Substitutions in an antibody Fv against a Parabacteroides DUF4248 protein

The target, a DUF4248 domain-containing protein from Parabacteroides (possibly one domain of it): MTDEKRKIERAWGYQELALKYFPDSKPECASVQLRRWIKLSGELTARLTACGWRPGRKVLTPRQVACIVDHLGEP

The starting Fv: VH: QVQLQQSGPELEKPGASVKISCKASGYTSTPQVINWVKQSHGKSLEWIGLILLNDGGTSYNQKFRGKATLTVDKSSSTAYMDLLSLTSEDSAVYFCARLRIVGQSFDYWGSGTPVTVSS VL: DIELTQSPAIMSASPGEKVTMTCSASSSVGYLHWYQQKSGTSPKRWIYDTSKLASGVPGRFSGSGSGNSYSLTISSVEAEDDATYYCQQSSGLSSTFGSGTKVEIK

Computed backbone of the complex, before any changes:
């Protein structure tokens, strides 16, 4: 990568992405865990907000997924 | 590859404070999550807390709130831990470790900083 | 707070023996990991996410478990396995370690 910039080719479900980070968690637990990491990082929260994300959204745009992956690393 | 370089041994008196460091090197531009772990002589490992190197976000073990304070210097990729109001029970080896967010394990560890609190 | 109880605290084994140690949690855990620590050194990630071997860990090591009961097995111990093994639970922004199982190879 390119840190260059990650090429995200589609939208993702929020829970779908969370399960990539926390694959052995129940889907609801994975979503909660990902939200905790986003909330802990002020920089990531600010970047996501600037990309139009809000807490509780179930679908992430490719840009929003790229922000998360660029900040937290590849799942 | 990440390497964690910790500051050297500390000897202090009861009531003093000490600041120890953990410098991360060899990383990419992705954020590093640094955890601190206490190992007392003859005892198990105790998790103290974690800090994000890129913006200073923290999470603490309740047992260490008021005892330990975690900070960062983002420009040098260095995490710090201040131990306050030292007692002999604070004598331990203190490790820093990187948390890998995927899977939540500590995949790289520093060599440890011995802290001795003598009467 | 989740407590992790490791058993036994200390064990002895001869080269070639199979050994098993356990890690019991006071409630179900999200992720359970194992670390090897040799005297005078820092811990090393050994088994993560219950059963996945860290890079460079010999295949004689295995991990298993679910819920609140986990184990680490060495199918045929070798002298280099002389160490203390710690289990760890991780629940996002917090962590707990077990008390350790010290393995002494005769």
């Amino acid at each position: 990568m390119t840190d260059e910039k990650r090429k995200i080719e589609r939208a993702w479900g929020y829970q779908e992405l969370a399960l990539k980070y926390f694959p052995d968690s129940k889907p609801e637990c994975a979503s909660v865990q990902l939200r905790r990491w986003i909330k802990l990082s002020g920089e990531l929260t600010a970047r996501l907000t600037a990309c139009g994300w809000r807490p509780g959204r179930k679908v992430l745009t490719p840009r929003q997924v790229a922000c998360i992956v660029d900040h937290l690393g590849e799942p | 590859q990440v390497q964690l370089q910790q500051s050297g041994p500390e000897l202090e008196k009861p009531g003093a404070s000490v600041k120890i460091s953990c410098k991360a090197s060899g990383y990419t531009s992705t954020p590093q999550v640094i955890n601190w772990v206490k190992q007392s002589h003859g005892k198990s490992l105790e998790w103290i807390g974690l800090i994000l190197l890129n913006d200073g976000g923290t999470s603490y073990n309740q047992k260490f709130r008021g005892k330990a304070t975690l900070t960062v210097d983002k420009s040098s990729s260095t995490a710090y831990m201040d131990l306050l109001s030292l007692t002999s029970e604070d004598s331990a080896v203190y490790f820093c470790a990187r948390l890998r967010i995927v899977g939540q394990s500590f995949d790289y560890w520093g060599s440890g900083t011995p802290v001795t609190v003598s009467s | 707070d989740i407590e992790l109880t490791q058993s036994p605290a200390i064990m002895s084994a001869s080269p070639g023996e199979k050994v098993t140690m356990t890690c019991s949690a006071s409630s179900s855990v999200g992720y359970l990991h194992w670390y090897q620590q040799k005297s005078g050194t820092s811990p090393k990630r050994w088994i993560y996410d219950t059963s996945k071997l860290a890079s460079g860990v010999p295949g004689r090591f295995s991990g298993s478990g679910s819920g609140n009961s986990y184990s680490l097995t060495i199918s045929s111990v070798e002298a280099e396995d002389d160490a203390t093994y710690y289990c760890q639970q991780s629940s996002g922004l917090s962590s707990t370690f077990g008390s350790g199982t010290k393995v002494e190879i005769k």

The site combines helical residues, including Tyr21, Gln33, Arg36, Trp37, Leu40, Glu43, His71 and Leu72, with loop residues such as Phe22, Asp24, Ser41 and Pro75. Binder residues are marked HC (heavy chain) or LC (light chain), and unmarked residues are the target's. Numbering is sequential along each chain, without an antibody scheme.

All structures and outcomes here are model predictions, and none comes from an experiment. Each design is built on, and compared with, the best one so far, called the baseline.

Design 1. With HC Pro31Val, HC Ile101Pro, LC Ser91Gln and LC Leu93Phe together, predicted affinity is lower. In the baseline, HC Pro31 rests on His71, HC Ile101 on Phe22, Trp37 and Leu72, and LC Leu93 on Arg36, Trp37 and Leu40, while LC Ser91 only grazes Gln33 and Arg36. The variant has no reliable pose. Disturbing two hydrophobic contacts with Trp37 may be costly, but no single substitution can be blamed.

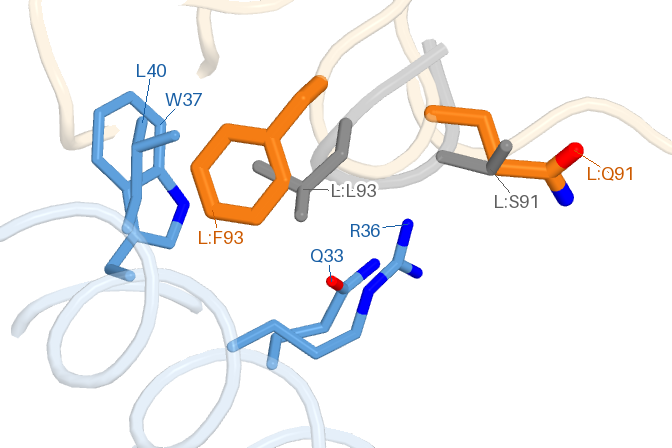
LC Leu93Phe and Ser91Gln near Gln33, Arg36, Trp37 and Leu40, with old side chains in gray, new ones in orange and target residues in blue. Throughout, dashed lines are the polar contacts of just the one model drawn; the text follows the consensus of the predictions, so the two can differ.

Design 2. HC Asn54Leu, in CDR-H2, leaves predicted binding essentially unchanged. The asparagine hydrogen-bonds to Glu43, whereas the leucine lies against His71. The two contacts may be worth about the same, or neither may matter much. The starting Fv remains the baseline.

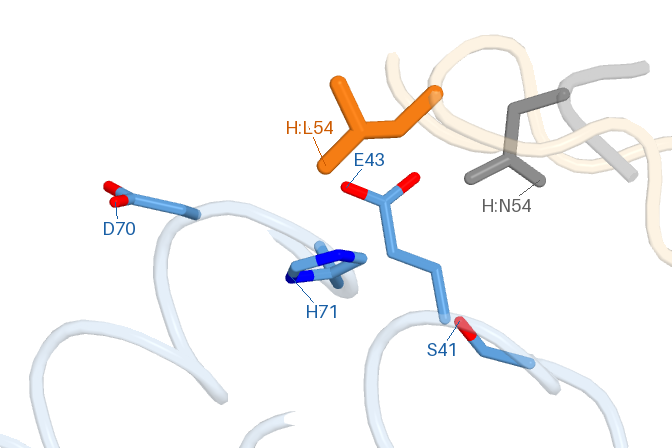
HC Asn54Leu with Ser41, Glu43, Asp70 and His71.

Design 3. On substituting HC Leu52Phe, predicted affinity falls sharply. This CDR-H2 leucine sits against Leu40 and Ser41, and with phenylalanine the complex cannot be modelled with confidence. The residue is still hydrophobic, so the larger, rigid ring is the likely problem.

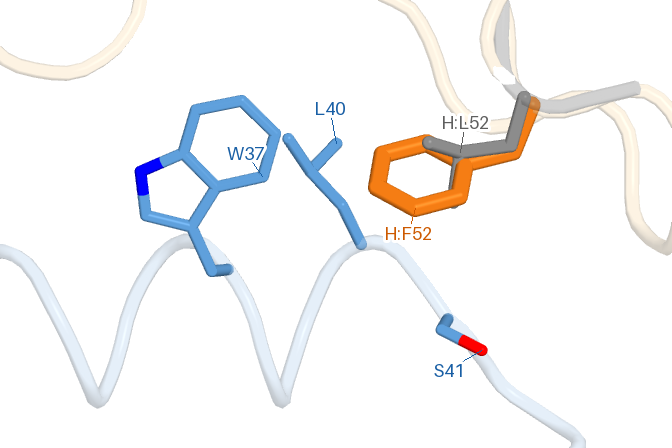
HC Leu52Phe with Trp37, Leu40 and Ser41.

Design 4. HC Ile101Tyr comes out behind in the prediction. The CDR-H3 isoleucine nestles among Phe22, Trp37 and Leu72, but tyrosine lies against Tyr21 and Pro75 instead. HC Val102 moves from Pro75 onto Phe22 and Trp37, and HC Gln104 loses Phe22. The loop seems to rearrange around a ring that fits the hydrophobic patch poorly, with valine an incomplete stand-in.

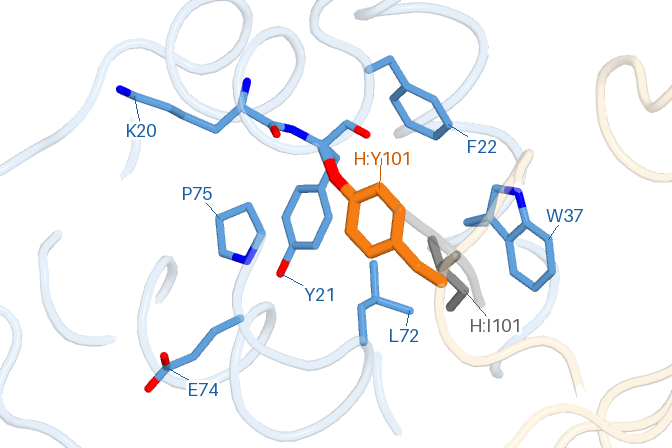
HC Ile101Tyr with Tyr21, Phe22, Trp37, Leu72 and Pro75.

Design 5. With HC Leu52Ala, predicted binding is greatly reduced. No dependable pose emerges, and a methyl group probably cannot cover Leu40 and Ser41 as leucine does. Since phenylalanine also fares badly, the position appears to need a particular size and shape.

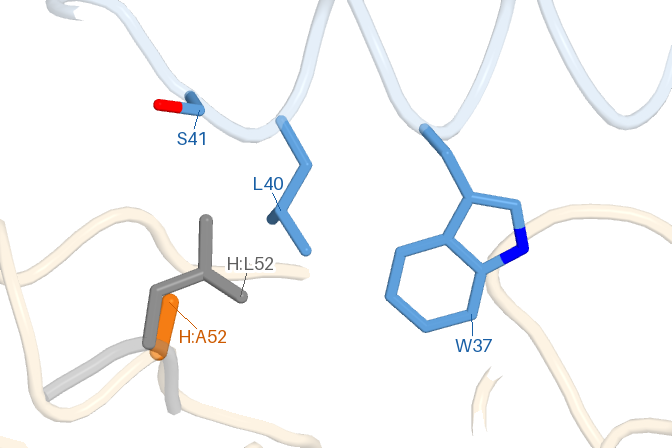
HC Leu52Ala with Trp37, Leu40 and Ser41.

Design 6. For LC Asp49Thr, in CDR-L2, predicted affinity is higher. The aspartate places a negative charge close to Asp24, whereas the neutral threonine only brushes that residue. Relief of repulsion is the likely explanation, and HC Gln104 also gains a hydrogen bond to Trp37. This design becomes the baseline.

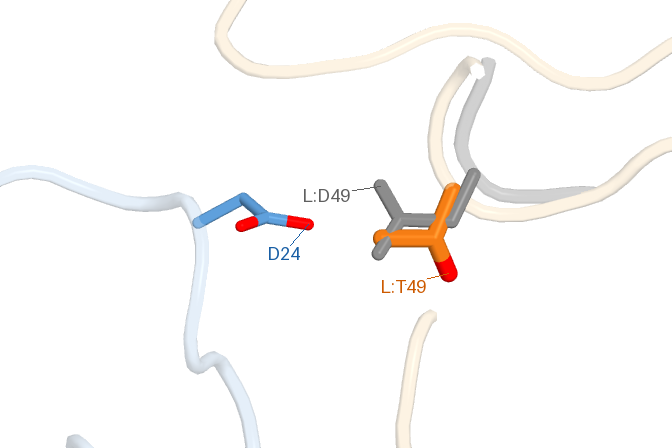
LC Asp49Thr beside Asp24.

Design 7. LC Gly92Val lowers predicted affinity. The CDR-L3 glycine makes a backbone hydrogen bond to Gln33. Valine gives that up and packs against Arg36 and Trp37, while its neighbor LC Leu93 loses Trp37 and Leu40. The added side chain apparently displaces better interactions than it supplies.

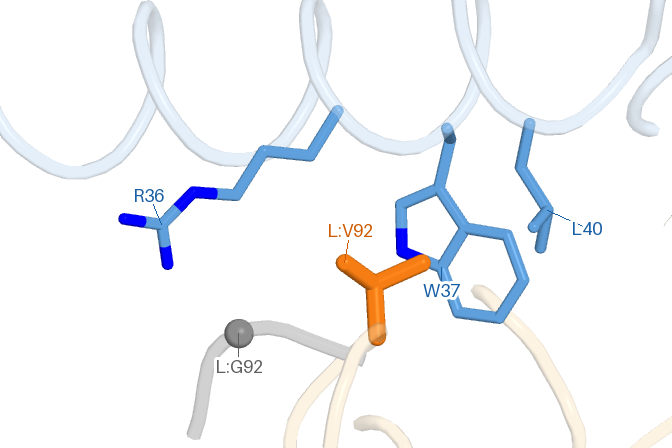
LC Gly92Val with Arg36, Trp37 and Leu40, the old binder laid onto the new pose.

Design 8. After LC Gly30Ala, predicted binding is about the same. Neither residue at this CDR-L1 position holds a steady contact with the target. Next door, LC Tyr31 picks up packing against Phe22 and a hydrogen bond to Ser25, without a clear benefit. Design 6 stays the baseline.

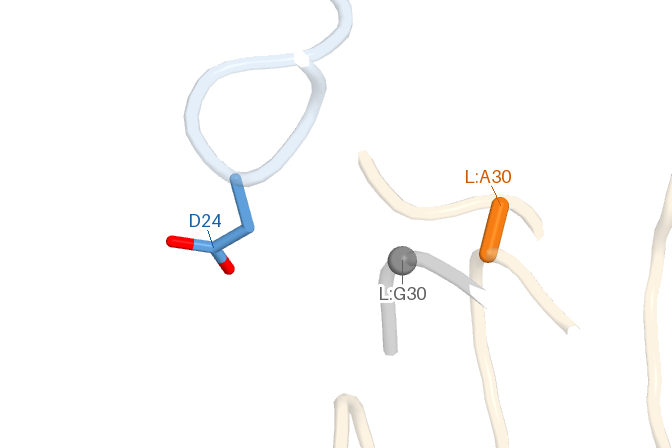
LC Gly30Ala with Asp24.

Design 9. LC Leu93Phe, now on its own, comes out far behind in the prediction. Phenylalanine touches Arg36, Trp37 and Leu40 just as leucine does. Elsewhere, LC Tyr31 gains contact with Phe22, and HC Gln104 loses its hydrogen bond to Trp37. The ring may crowd the area around Trp37, though the contacts alone do not explain so large a drop.

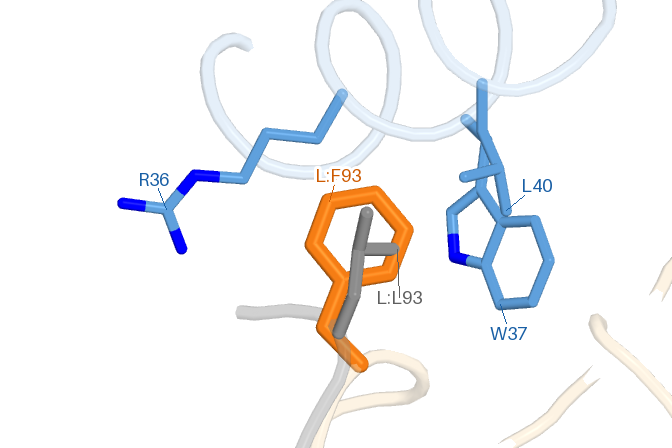
LC Leu93Phe with Arg36, Trp37 and Leu40.

Design 10. With HC Leu52Trp, predicted affinity is much lower. Leucine touches Trp37, Leu40 and Ser41 in this baseline, and tryptophan keeps those while reaching His71 and Leu72. HC Thr30 also meets His71. However, HC Ile101 loses Phe22 and HC Gln104 loses its hydrogen bond to Trp37. The bulky indole plausibly pushes CDR-H3 out of place, which fits the size preference suggested by alanine and phenylalanine.

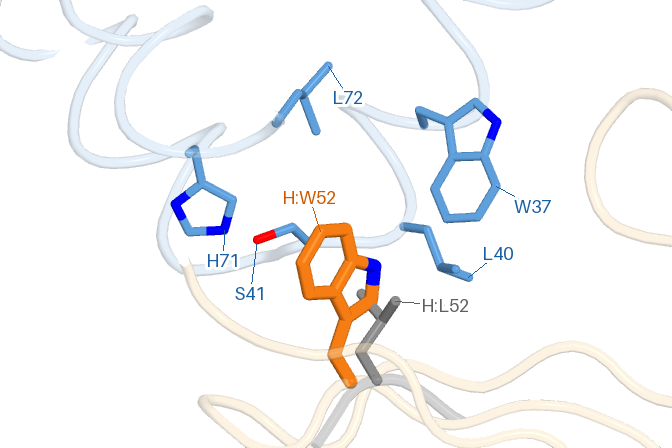
HC Leu52Trp with Trp37, Leu40, Ser41, His71 and Leu72.

Design 11. Combining HC Asp55Glu, HC Gln104Glu, LC Gly30Ala and LC Tyr31Ser, predicted binding is improved. HC Glu55 keeps the aspartate's hydrogen bonds to Ser41 and the backbone of Gly42 and Glu43. Its longer side chain also packs against Glu43, although this brings like charges close. HC Glu104 keeps the glutamine's contact with Phe22 and hydrogen bonds to Gln33 and Trp37, and adds packing against Gln33.

LC Ala30 now rests on Asp24 and Ser25, and LC Ser31 stays against Asp24. Alanine made no difference alone, so the smaller neighbor may let it approach. The gain belongs to the group, and all four substitutions enter the baseline.

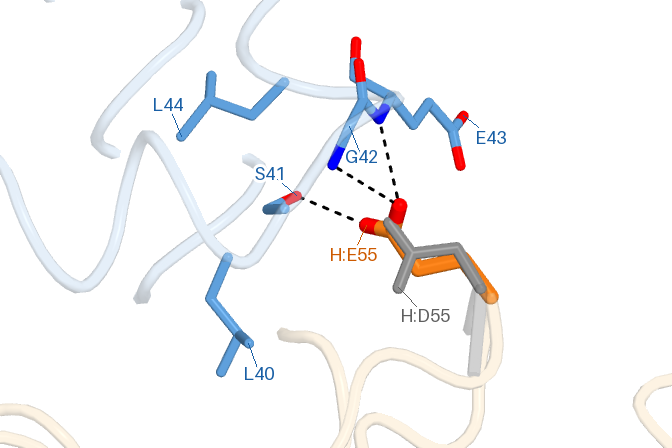
HC Asp55Glu with Leu40, Ser41, Gly42 and Glu43.

Design 12. When HC Glu55Asn, HC Ile101Leu, HC Val102Tyr and HC Glu104Ser are made together, predicted affinity falls. HC Asn55 retains only the hydrogen bond to Ser41. HC Ser104 loses those to Gln33 and Trp37 and hardly reaches Phe22. HC Leu101 and HC Tyr102 keep the old contacts and add Tyr21 and Pro23, respectively. Lost hydrogen bonds probably outweigh the extra packing, though the effects cannot be separated.

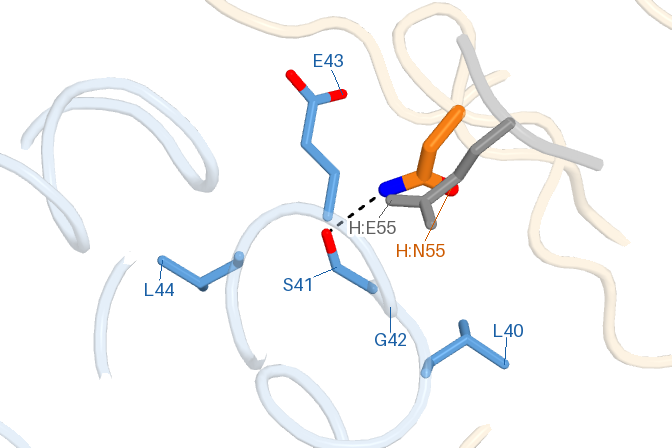
HC Glu55Asn with Leu40, Ser41, Gly42 and Glu43.

Design 13. With HC Pro31Val, HC Leu50Gly, HC Asn54Asp and HC Val102Tyr, predicted binding is strongly reduced. HC Val31 stays on His71, reaches Leu72 and forms a backbone-to-backbone hydrogen bond with His71. HC Tyr102 adds Lys20 and Pro23. HC Gly50 loses the leucine's light touch on Trp37 and Leu40, and HC Asp54 loses the asparagine's on His71.

The whole pose shifts, separating HC Thr30 from Gly73, HC Leu52 from Ser41 and HC Ile101 from Phe22. A cavity at HC position 50 or another acid near Glu43 could contribute, but neither is tested alone.

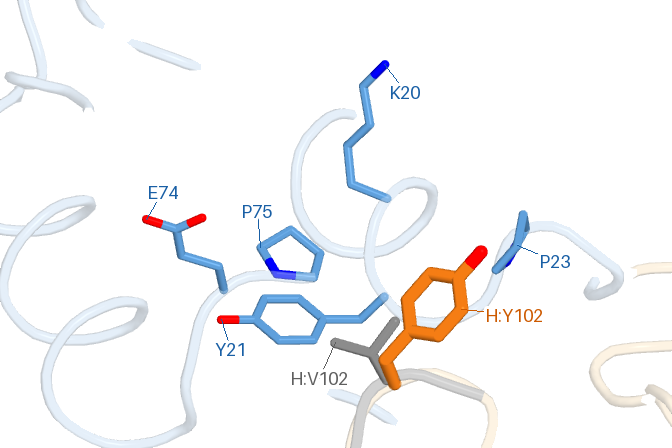
HC Val102Tyr with Lys20, Tyr21, Pro23, Glu74 and Pro75.

Design 14. The set HC Ser29Val, HC Gly57Phe, LC Ala30Ser and LC Leu93Arg gives much lower predicted affinity. In the baseline, HC Ser29 and HC Gly57 just skim Asp70 and Leu40, respectively, and LC Ala30 lies on Asp24 and Ser25. The variant cannot be placed reliably. One suspect is LC Arg93, which puts a positive charge where leucine meets Arg36, Trp37 and Leu40. The bulk of HC Phe57 is another.

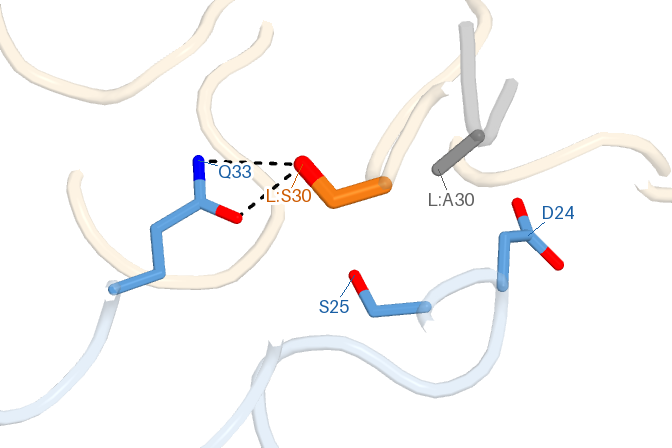
LC Ala30Ser with Asp24, Ser25 and Gln33.

Design 15. HC Glu55Val, HC Leu99Gln, LC Thr49Leu and LC Gly92His together come out far behind in the prediction. There is no trustworthy pose, so any explanation rests on chemistry. Valine cannot make the side-chain hydrogen bonds of HC Glu55, and glutamine makes the HC Leu99 contact with Trp37 polar. Histidine adds bulk where LC Gly92 bonds to Gln33, and LC Leu49 puts a hydrophobic group near Asp24. Their individual costs are unknown.

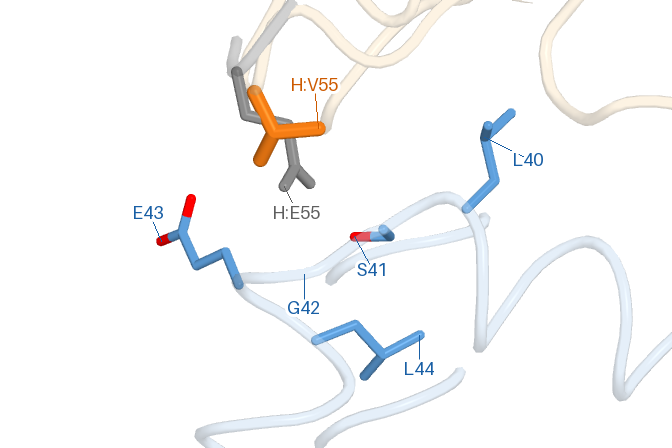
HC Glu55Val with Leu40, Ser41, Gly42 and Glu43, the variant laid onto the earlier design's pose.

Design 16. With HC Pro31Leu, in CDR-H1, predicted affinity rises. Leucine keeps proline's packing against His71 and adds a backbone-to-backbone hydrogen bond with it, plausibly because proline has no amide hydrogen to donate. HC Glu55 also gains a hydrogen bond to His71. Valine forms the same backbone bond in design 13, where the accompanying substitutions may mask any benefit. HC Leu31 is kept.

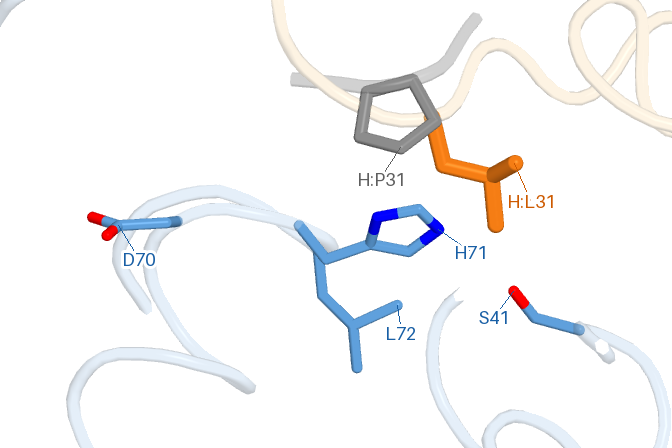
HC Pro31Leu with Ser41, Asp70, His71 and Leu72.

Design 16 is the best overall, with a confidently modelled interface and much higher predicted affinity than the start. It carries HC Pro31Leu, Asp55Glu and Gln104Glu, and LC Gly30Ala, Tyr31Ser and Asp49Thr.

Its sequence: VH: QVQLQQSGPELEKPGASVKISCKASGYTSTLQVINWVKQSHGKSLEWIGLILLNEGGTSYNQKFRGKATLTVDKSSSTAYMDLLSLTSEDSAVYFCARLRIVGESFDYWGSGTPVTVSS VL: DIELTQSPAIMSASPGEKVTMTCSASSSVASLHWYQQKSGTSPKRWIYTTSKLASGVPGRFSGSGSGNSYSLTISSVEAEDDATYYCQQSSGLSSTFGSGTKVEIK

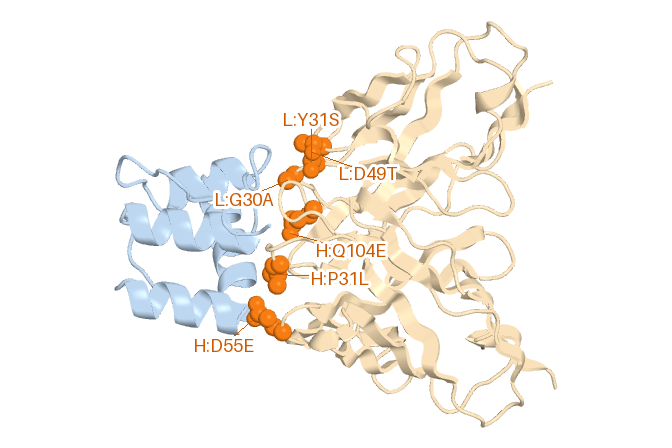
The final complex, with the target in pale blue, the binder in pale orange and side chains that differ from the start as orange spheres.

For this target, the predictions favor medium-sized aliphatic side chains on the hydrophobic surface around Trp37. HC Leu52 covers Leu40 and Ser41, HC Ile101 sits among Phe22, Trp37 and Leu72, and LC Leu93 spans Arg36, Trp37 and Leu40. HC Val33 and HC Leu99 also touch Trp37, and HC Val102 covers Tyr21 and Pro75, though none of these is varied alone.

Around that core, the predictions favor hydrogen-bonding partners. The best design has glutamate at HC 55 for the Ser41 to Glu43 stretch and His71, and at HC 104 for Gln33 and Trp37, both introduced as part of a group. It also uses the backbone of HC Leu31 for His71 and of LC Gly92 for Gln33, with small neutral residues at LC 30, 31 and 49 facing Asp24 and Ser25.

The predictions argue against aromatic rings at HC 52, HC 101 and LC 93, alanine at HC 52, proline at HC 31, added bulk at LC 92 and an acid at LC 49. A side chain that touches more of the target can still lower predicted affinity if it costs its neighbors their contacts.